Phosphoglycolate phosphatase is an enzyme that removes the phosphate from 2-phosphoglycolate. The site in question spans helices, a strand and several loops, mixing hydrophobic side chains with charged and polar ones.

The target sequence is: MNKYKVILFDLDGTLSDPKVGITKSVQYALHKMGIFEPDIDKLEGFIGPPLQVSFTEYYNFNEANSQKAINLYRERFKEKGMFENELYLNIPLLLESLIEQGNALVVATSKPTVFSEQILKHFNIDQYFELIVGSNLDGTRASKTEIIQYILDTYTEFKLGDFIMIGDRKHDIIGSNNTGIDSIGVTYGYGSFEELKHSNPTFIVDTVEQLKDILMGSKVK

The starting binder is a 126-residue nanobody: QVQLVESGGGLVQPGGSLRLSCVASGFTYDSSYYRAMGWFRQAPGKEREGLSRINLNNPRYTSYSDSVKGRFTISRDNAKNTVYLQMNSLKPEDTAVYYCARIDVNPREDITEIYWGQGTQVTVSS

Folding the sequences together gives this model.
Amino acid sequence: MNKYKVILFDLDGTLSDPKVGITKSVQYALHKMGIFEPDIDKLEGFIGPPLQVSFTEYYNFNEANSQKAINLYRERFKEKGMFENELYLNIPLLLESLIEQGNALVVATSKPTVFSEQILKHFNIDQYFELIVGSNLDGTRASKTEIIQYILDTYTEFKLGDFIMIGDRKHDIIGSNNTGIDSIGVTYGYGSFEELKHSNPTFIVDTVEQLKDILMGSKVK
Amino acid sequence: QVQLVESGGGLVQPGGSLRLSCVASGFTYDSSYYRAMGWFRQAPGKEREGLSRINLNNPRYTSYSDSVKGRFTISRDNAKNTVYLQMNSLKPEDTAVYYCARIDVNPREDITEIYWGQGTQVTVSS
Repeated sequence: MNKYKVILFDLDGTLSDPKVGITKSVQYALHKMGIFEPDIDKLEGFIGPPLQVSFTEYYNFNEANSQKAINLYRERFKEKGMFENELYLNIPLLLESLIEQGNALVVATSKPTVFSEQILKHFNIDQYFELIVGSNLDGTRASKTEIIQYILDTYTEFKLGDFIMIGDRKHDIIGSNNTGIDSIGVTYGYGSFEELKHSNPTFIVDTVEQLKDILMGSKVK
Repeated sequence: QVQLVESGGGLVQPGGSLRLSCVASGFTYDSSYYRAMGWFRQAPGKEREGLSRINLNNPRYTSYSDSVKGRFTISRDNAKNTVYLQMNSLKPEDTAVYYCARIDVNPREDITEIYWGQGTQVTVSS
């Protein structure tokens, strides 16, 4: 019934909806740098990509100003933003079902490990995951390719076909393709269907229930 | 110094059973690490194949490759710092050198360590 032995989950836009926390923390950083953006919906582009890429793309920040903005962002994010977050409906039920089926569950996120651990504990879902793997605070191990490879290097007794990555953005799918594992793109997060489709995932699903159907309906002989 | 010592290998007839043991010593306990032990095998001319893993932080979490699921069982004795592989319904294709492995991981500190035992021979033949 369970083709995949090890299931990798992105955090933002896959397990939980981080919109309020991320966009308000970006807004705080911009305001501190003299840029007034009162509408957090215009900051949704910051959900997913690296912060420095987004500050450069949307505000033409150079490297120094991007780093200053990231530091300011983290001032608010550490205290408030990481907890201005909501689980998607039925996530705890999915995780419980997968544990009962015998799957190993791992978090694979570009968000720093230390923040990711705190967010998962806040939701009381950290106990479902054998590993929580994010980036380092200094920005190393930030790409999804690096994060997935770190996990593959941990579970060396399994073959690549035993793994699947679940995410809502193209980076999750590209990271999966670069490392040779299967993937599921979820459209209920922040990546569009077209963004996900263009990245060539193994599956695309629209809901947590459809995700559950694939992960529990597959048989591995 | 860290050490893994396998025992319990030998010759057995098809359909028979064996129980392998792996005694771990010299490892320090640190609850901030993901800690697991597993069993691998390598038949002549083949690549090493992972068979089973047990999570030492939460031993209820076990996993098995399809080739052994339902026939092999991994278990742990905390008091003896020992992990077992119970092998039932053995087949000639199970003939291999069997290795114990210990895996310690801490993503916060960017640490991945894997340790191997020396191996124990299992031969299944008439």

Residues are numbered sequentially along each chain, without an antibody numbering scheme. All structures and outcomes here are computed from models of the interface rather than measured. Each design is built on and compared with the best so far, the incumbent.

Would Tyr61Phe in the binder's CDR2 disrupt binding? No, predicted binding looks undisturbed. Tyrosine rests against target Ile99, and phenylalanine keeps that contact while adding one with target Glu130, so the hydroxyl appears dispensable. Elsewhere, binder Phe40 loses touch with target Thr156, and binder Val105 with target Leu131. The starting design remains the incumbent.

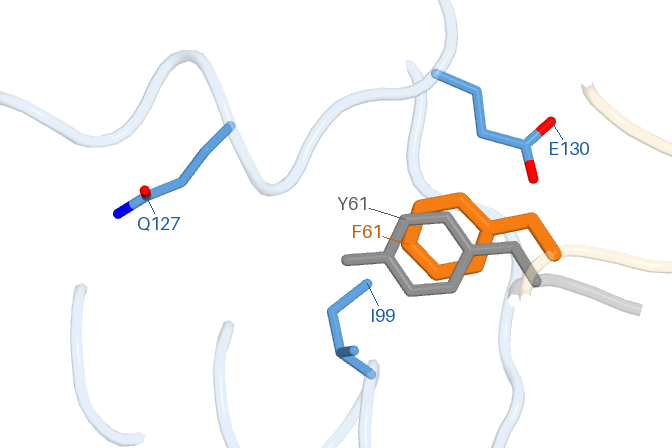
Tyr61Phe, with the old side chain in gray, the new one in orange, and target Ile99, Gln127 and Glu130 in blue. Each close-up shows one of several predicted models, with close polar atoms joined by dashes; only those that persist from model to model count as bonds in the text.

What is the effect of Asp110Thr in CDR3? It is unfavourable: predicted binding suffers. Aspartate forms a salt bridge with target Arg141, and with threonine the binder can no longer be placed reliably. A neutral side chain cannot replace that charge pairing, which is the likely cause. Asp110 stays.

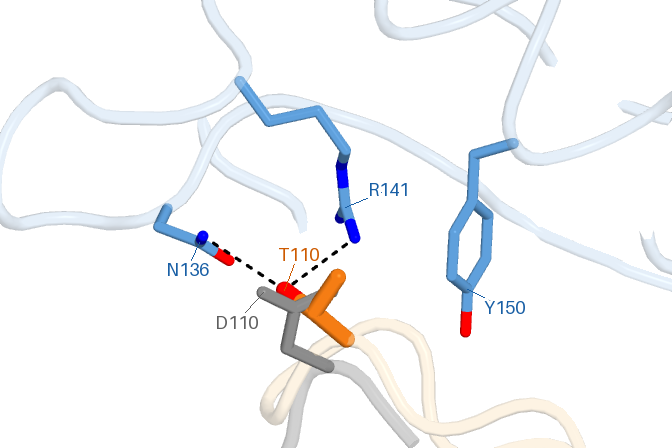
Asp110Thr, with target Asn136, Arg141 and Tyr150.

Should Tyr61Phe and Ile114Tyr go into affinity maturation together? Yes, the pair is predicted to boost binding greatly. Phe61 again touches target Ile99 and Glu130. In CDR3, Ile114 only grazes target Thr156, whereas the longer tyrosine, with its polar tip, hydrogen-bonds to it. Since Tyr61Phe alone makes little difference, Ile114Tyr probably supplies the gain. Both mutations pass into the new incumbent.

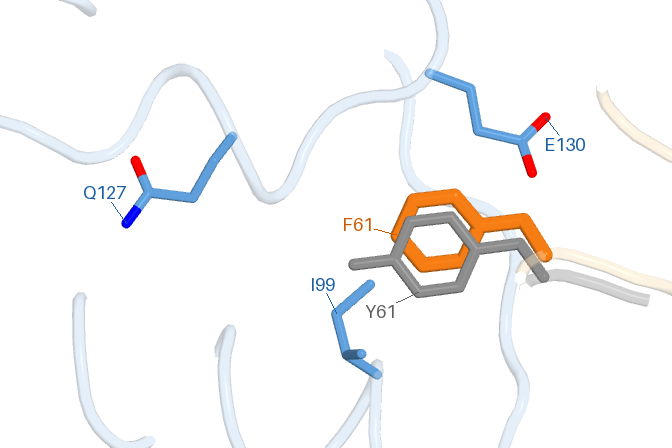
Tyr61Phe in the double mutant, with target Ile99, Gln127 and Glu130.

Would Asn106Tyr and Pro107Trp, neighbours in CDR3, disrupt binding? Yes, modelled binding is severely disrupted. Asn106 only brushes target Tyr150, but Pro107 nestles against target Leu131, Val133 and Tyr150, and its backbone hydrogen-bonds to target Arg141. The double mutant has no dependable placement. Two bulky rings may crowd this surface or reshape the loop, but neither mutation can be blamed separately here. Both are dropped.

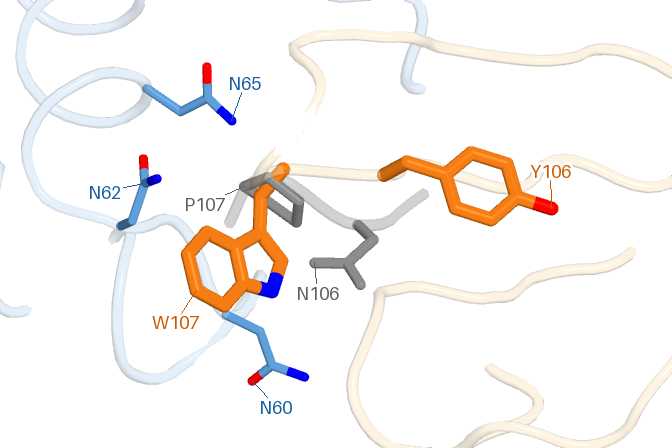
Asn106Tyr and Pro107Trp, with the old binder laid onto the new pose and target Asn60, Asn62 and Asn65 drawn.

How does Arg108Glu in CDR3 affect binding? Very unfavourably: predicted binding falls sharply. Arginine lies against target Val114 and forms a salt bridge with target Glu117. With glutamate, the binder's position becomes uncertain, plausibly because an attraction has been replaced by repulsion between two acids. The incumbent keeps Arg108.

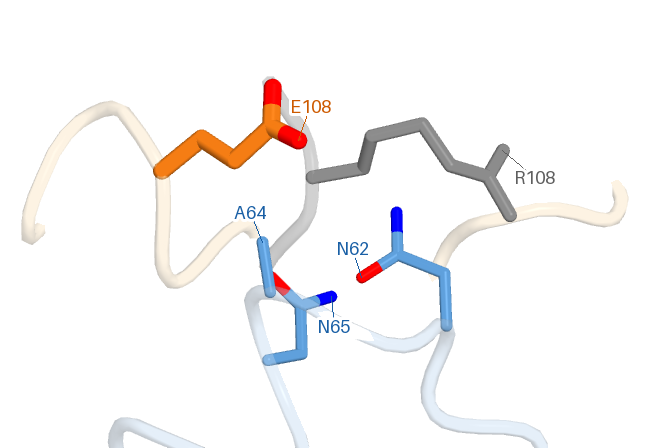
Arg108Glu, with the old binder laid onto the new pose and target Asn62, Ala64 and Asn65 drawn.

Is Asn106Leu worth carrying forward? No, it is predicted to undermine binding badly. Asparagine makes only glancing contact with target Tyr150, yet leucine leaves no convincing complex. The contacts do not explain this, although asparagine may help CDR3 hold its shape. The result also shows that the loss with Asn106Tyr and Pro107Trp need not come from replacing the proline. Asn106 stays.

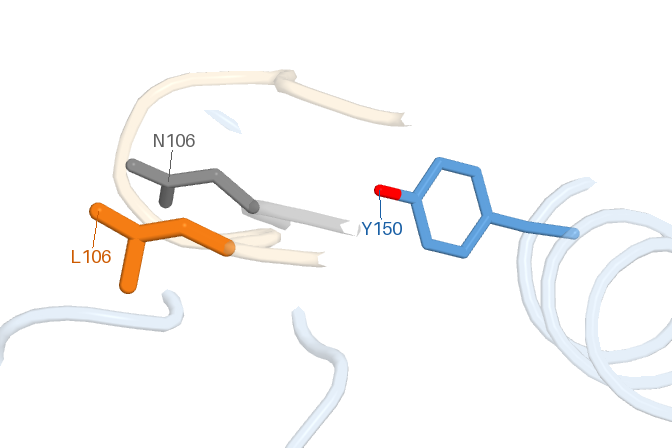
Asn106Leu, with target Tyr150.

Would Tyr114Thr disrupt binding? Yes, the predicted loss is large. Tyrosine hydrogen-bonds to target Thr156, while the threonine design has no reliable binding arrangement. Threonine also carries a hydroxyl, but on a much shorter side chain, which suggests that reach or the ring itself matters here. Tyr114 is retained.

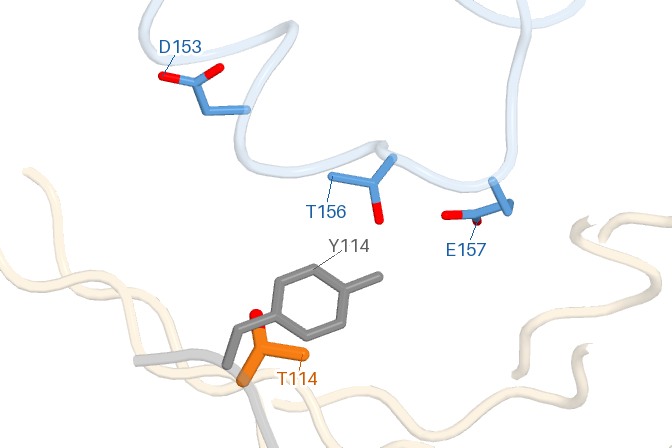
Tyr114Thr, with target Asp153, Thr156 and Glu157.

What does Arg53Ser in CDR2 do to binding? Predicted binding suffers heavily. Arginine hydrogen-bonds to the backbone of target Thr154, lies along target Tyr155 and Glu157, and forms a salt bridge with that same glutamate. Small, neutral serine is probably unable to do these jobs, and the model cannot position the binder with confidence. The incumbent is unchanged.

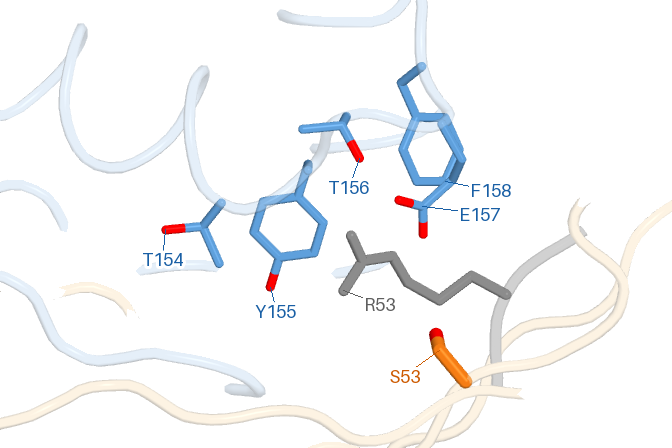
Arg53Ser, with the target stretch from Thr154 to Phe158.

Should Thr112Ile in CDR3 go into affinity maturation? Yes, it seems to boost binding in the model. Threonine hardly reaches target Tyr150, whereas isoleucine settles against both Tyr150 and Asp153. Nearby, binder Tyr114 gains hydrogen bonds to the backbone of target Thr154 and Thr156, though binder Phe61 loses its contact with target Glu130. The larger hydrophobic side chain may seat this part of CDR3 more snugly. This design becomes the incumbent.

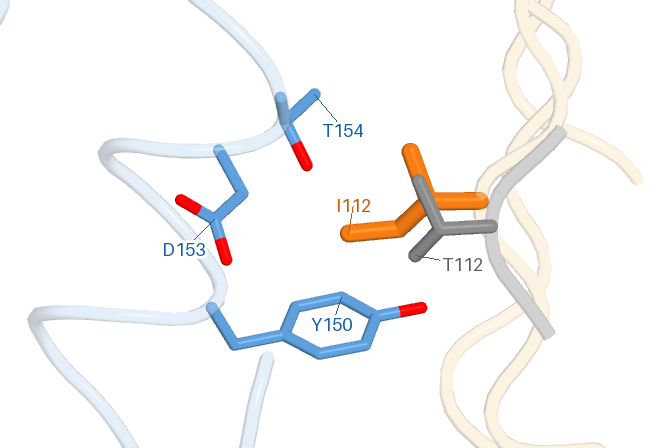
Thr112Ile, with target Tyr150, Asp153 and Thr154.

Would Asn55His in CDR2 disrupt binding? No, computed binding is about the same. Histidine, like asparagine, merely skims target Glu130. Binder Phe61 picks up contacts with target Tyr128, Phe129 and Glu130, while binder Ser63 loses its contact with target Phe158. These shifts bring no clear benefit, and the mutation is not kept.

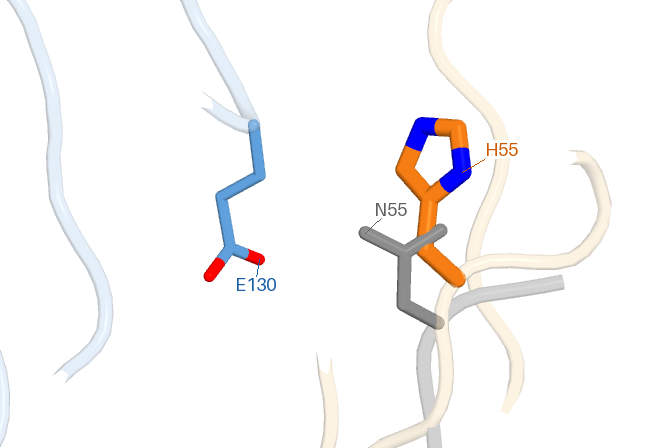
Asn55His, with target Glu130.

What is the effect of Asn55Gln? It is favourable: predicted binding improves. Glutamine presses against target Glu130 and hydrogen-bonds to it. Its extra methylene probably brings the amide within reach, in a geometry that neither asparagine nor the stiffer histidine achieves.

The surroundings adjust too. Binder Tyr34 switches its hydrogen bond from target Glu130 to Glu117, binder Phe61 gains contacts with target Tyr128 and Glu130, and binder Ile103 loses its contact with target Thr154. Gln55 joins the incumbent.

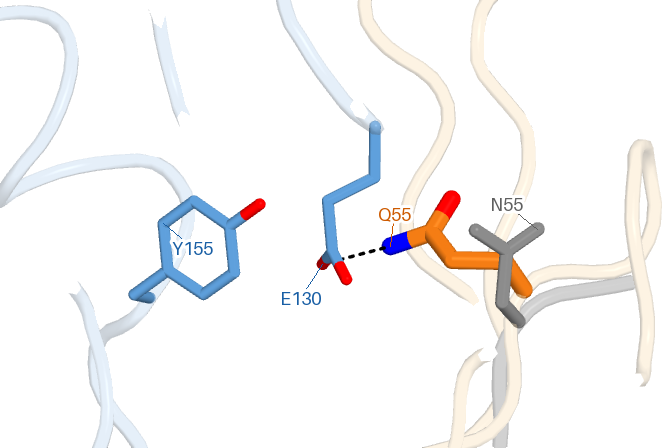
Asn55Gln, with target Glu130 and Tyr155.

Does Arg35Tyr in CDR1 belong in the maturing binder? Yes, it is predicted to strengthen binding. Neither arginine nor tyrosine touches the target consistently, so direct contacts do not explain the gain. Binder Tyr114 does acquire a hydrogen bond to the backbone of target Asp153, which may reflect an indirect effect on how the loops sit. This design takes over as the incumbent.

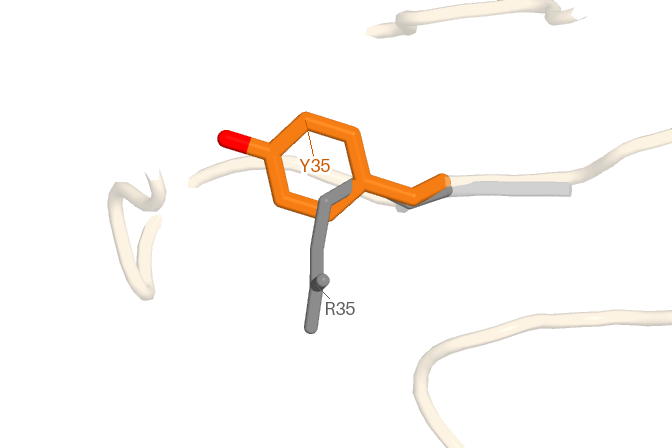
Arg35Tyr, with no target residue close enough to be drawn.

Would Arg53Tyr disrupt binding? Yes, modelled binding is far weaker. The mutation removes the arginine that grips the backbone of target Thr154 and pairs with target Glu157, and no trustworthy complex emerges. Tyrosine offers bulk and a hydrogen-bonding group, but these apparently cannot stand in for arginine's positive charge and shape. Arg53 stays.

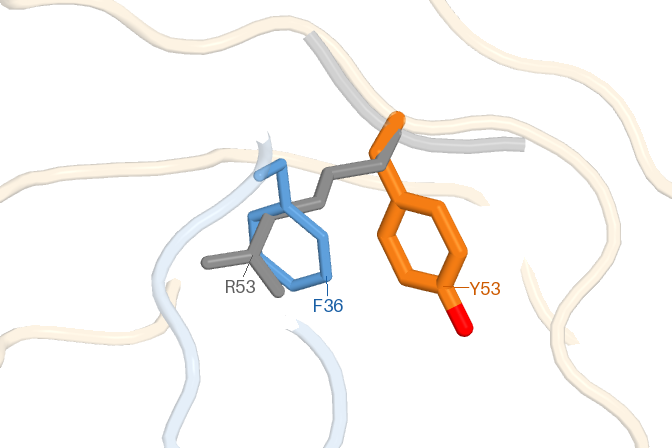
Arg53Tyr, with the old binder laid onto the new pose and target Phe36 drawn.

How does Arg53Leu affect binding? Very unfavourably: predicted binding drops steeply. Leucine could in principle mimic some of arginine's contact with target Tyr155, but it can form neither the salt bridge nor the side-chain hydrogen bond, and the binder's placement is again uncertain. With small, aromatic and aliphatic replacements all faring badly, arginine's long reach and charged tip look important. The incumbent stands.

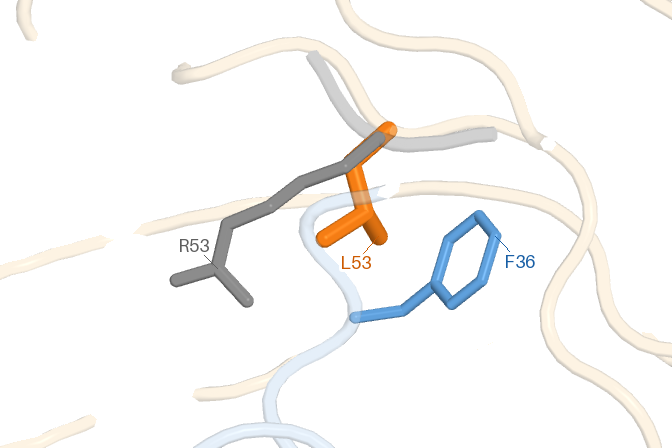
Arg53Leu, with the old binder laid onto the new pose and target Phe36 drawn.

Should Arg108Lys go into affinity maturation? It is optional, as predicted binding seems unaffected. Lysine preserves the salt bridge with target Glu117 and the contact with target Val114, and also touches target Thr113. Set beside Arg108Glu, this suggests that a long, positively charged side chain is what counts. The incumbent keeps its arginine.

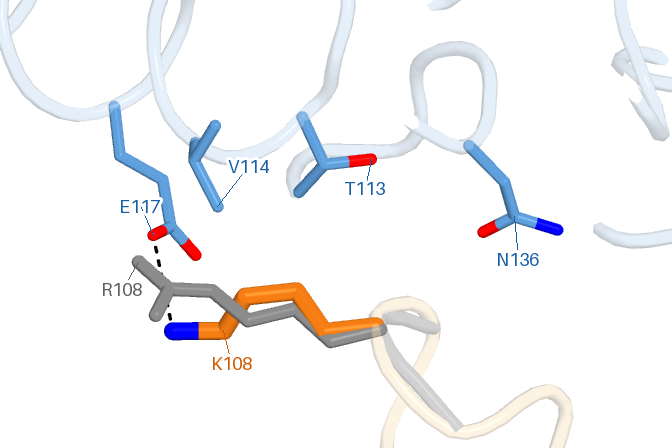
Arg108Lys, with target Thr113, Val114, Glu117 and Asn136.

The best design overall carries Arg35Tyr, Asn55Gln, Tyr61Phe, Thr112Ile and Ile114Tyr. It is predicted to bind far better than the starting nanobody, and its interface is modelled with confidence.

Its sequence is: QVQLVESGGGLVQPGGSLRLSCVASGFTYDSSYYYAMGWFRQAPGKEREGLSRIQLNNPRFTSYSDSVKGRFTISRDNAKNTVYLQMNSLKPEDTAVYYCARIDVNPREDIIEYYWGQGTQVTVSS

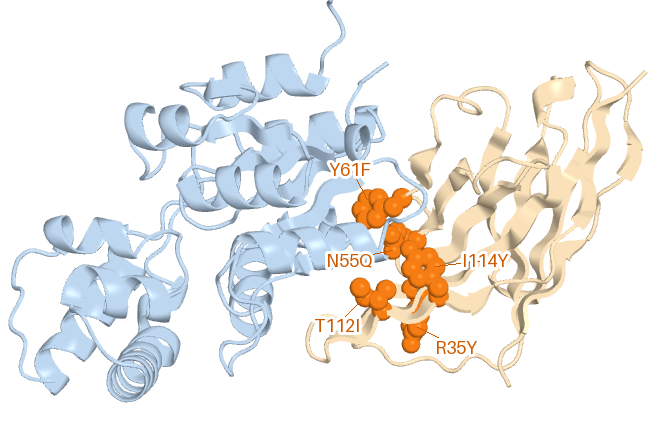
The whole final complex, with the target in pale blue, the binder in pale orange and the side chains that differ from the start as orange spheres.

For this target, the predictions favour a binder that covers the hydrophobic patch and matches the charges around it. Binder Val105 and Pro107 together cover target Leu131, Val133 and Tyr150. The preferred charged residues are arginine at binder position 53 for target Glu157, arginine or lysine at 108 for target Glu117, and aspartate at 110 for target Arg141. Binder Tyr34 and the framework residues Phe40, Ser63 and Asp66 also make contacts, though no mutation tests them.

Around that core, the models favour side chains long enough to engage their partners: tyrosine at binder position 114 for hydrogen bonds along target Asp153 to Thr156, isoleucine at 112 against target Tyr150, and glutamine at 55 for target Glu130. Either tyrosine or phenylalanine serves at 61, and tyrosine is preferred to arginine at 35 for reasons that remain unclear.

The predictions argue against removing the binder's charge at 53 or 110, reversing it at 108, or shortening Tyr114 to threonine. They also disfavour leucine at 106 and a pair of large aromatics at 106 and 107, so even a residue as lightly engaged as binder Asn106 is best replaced with care.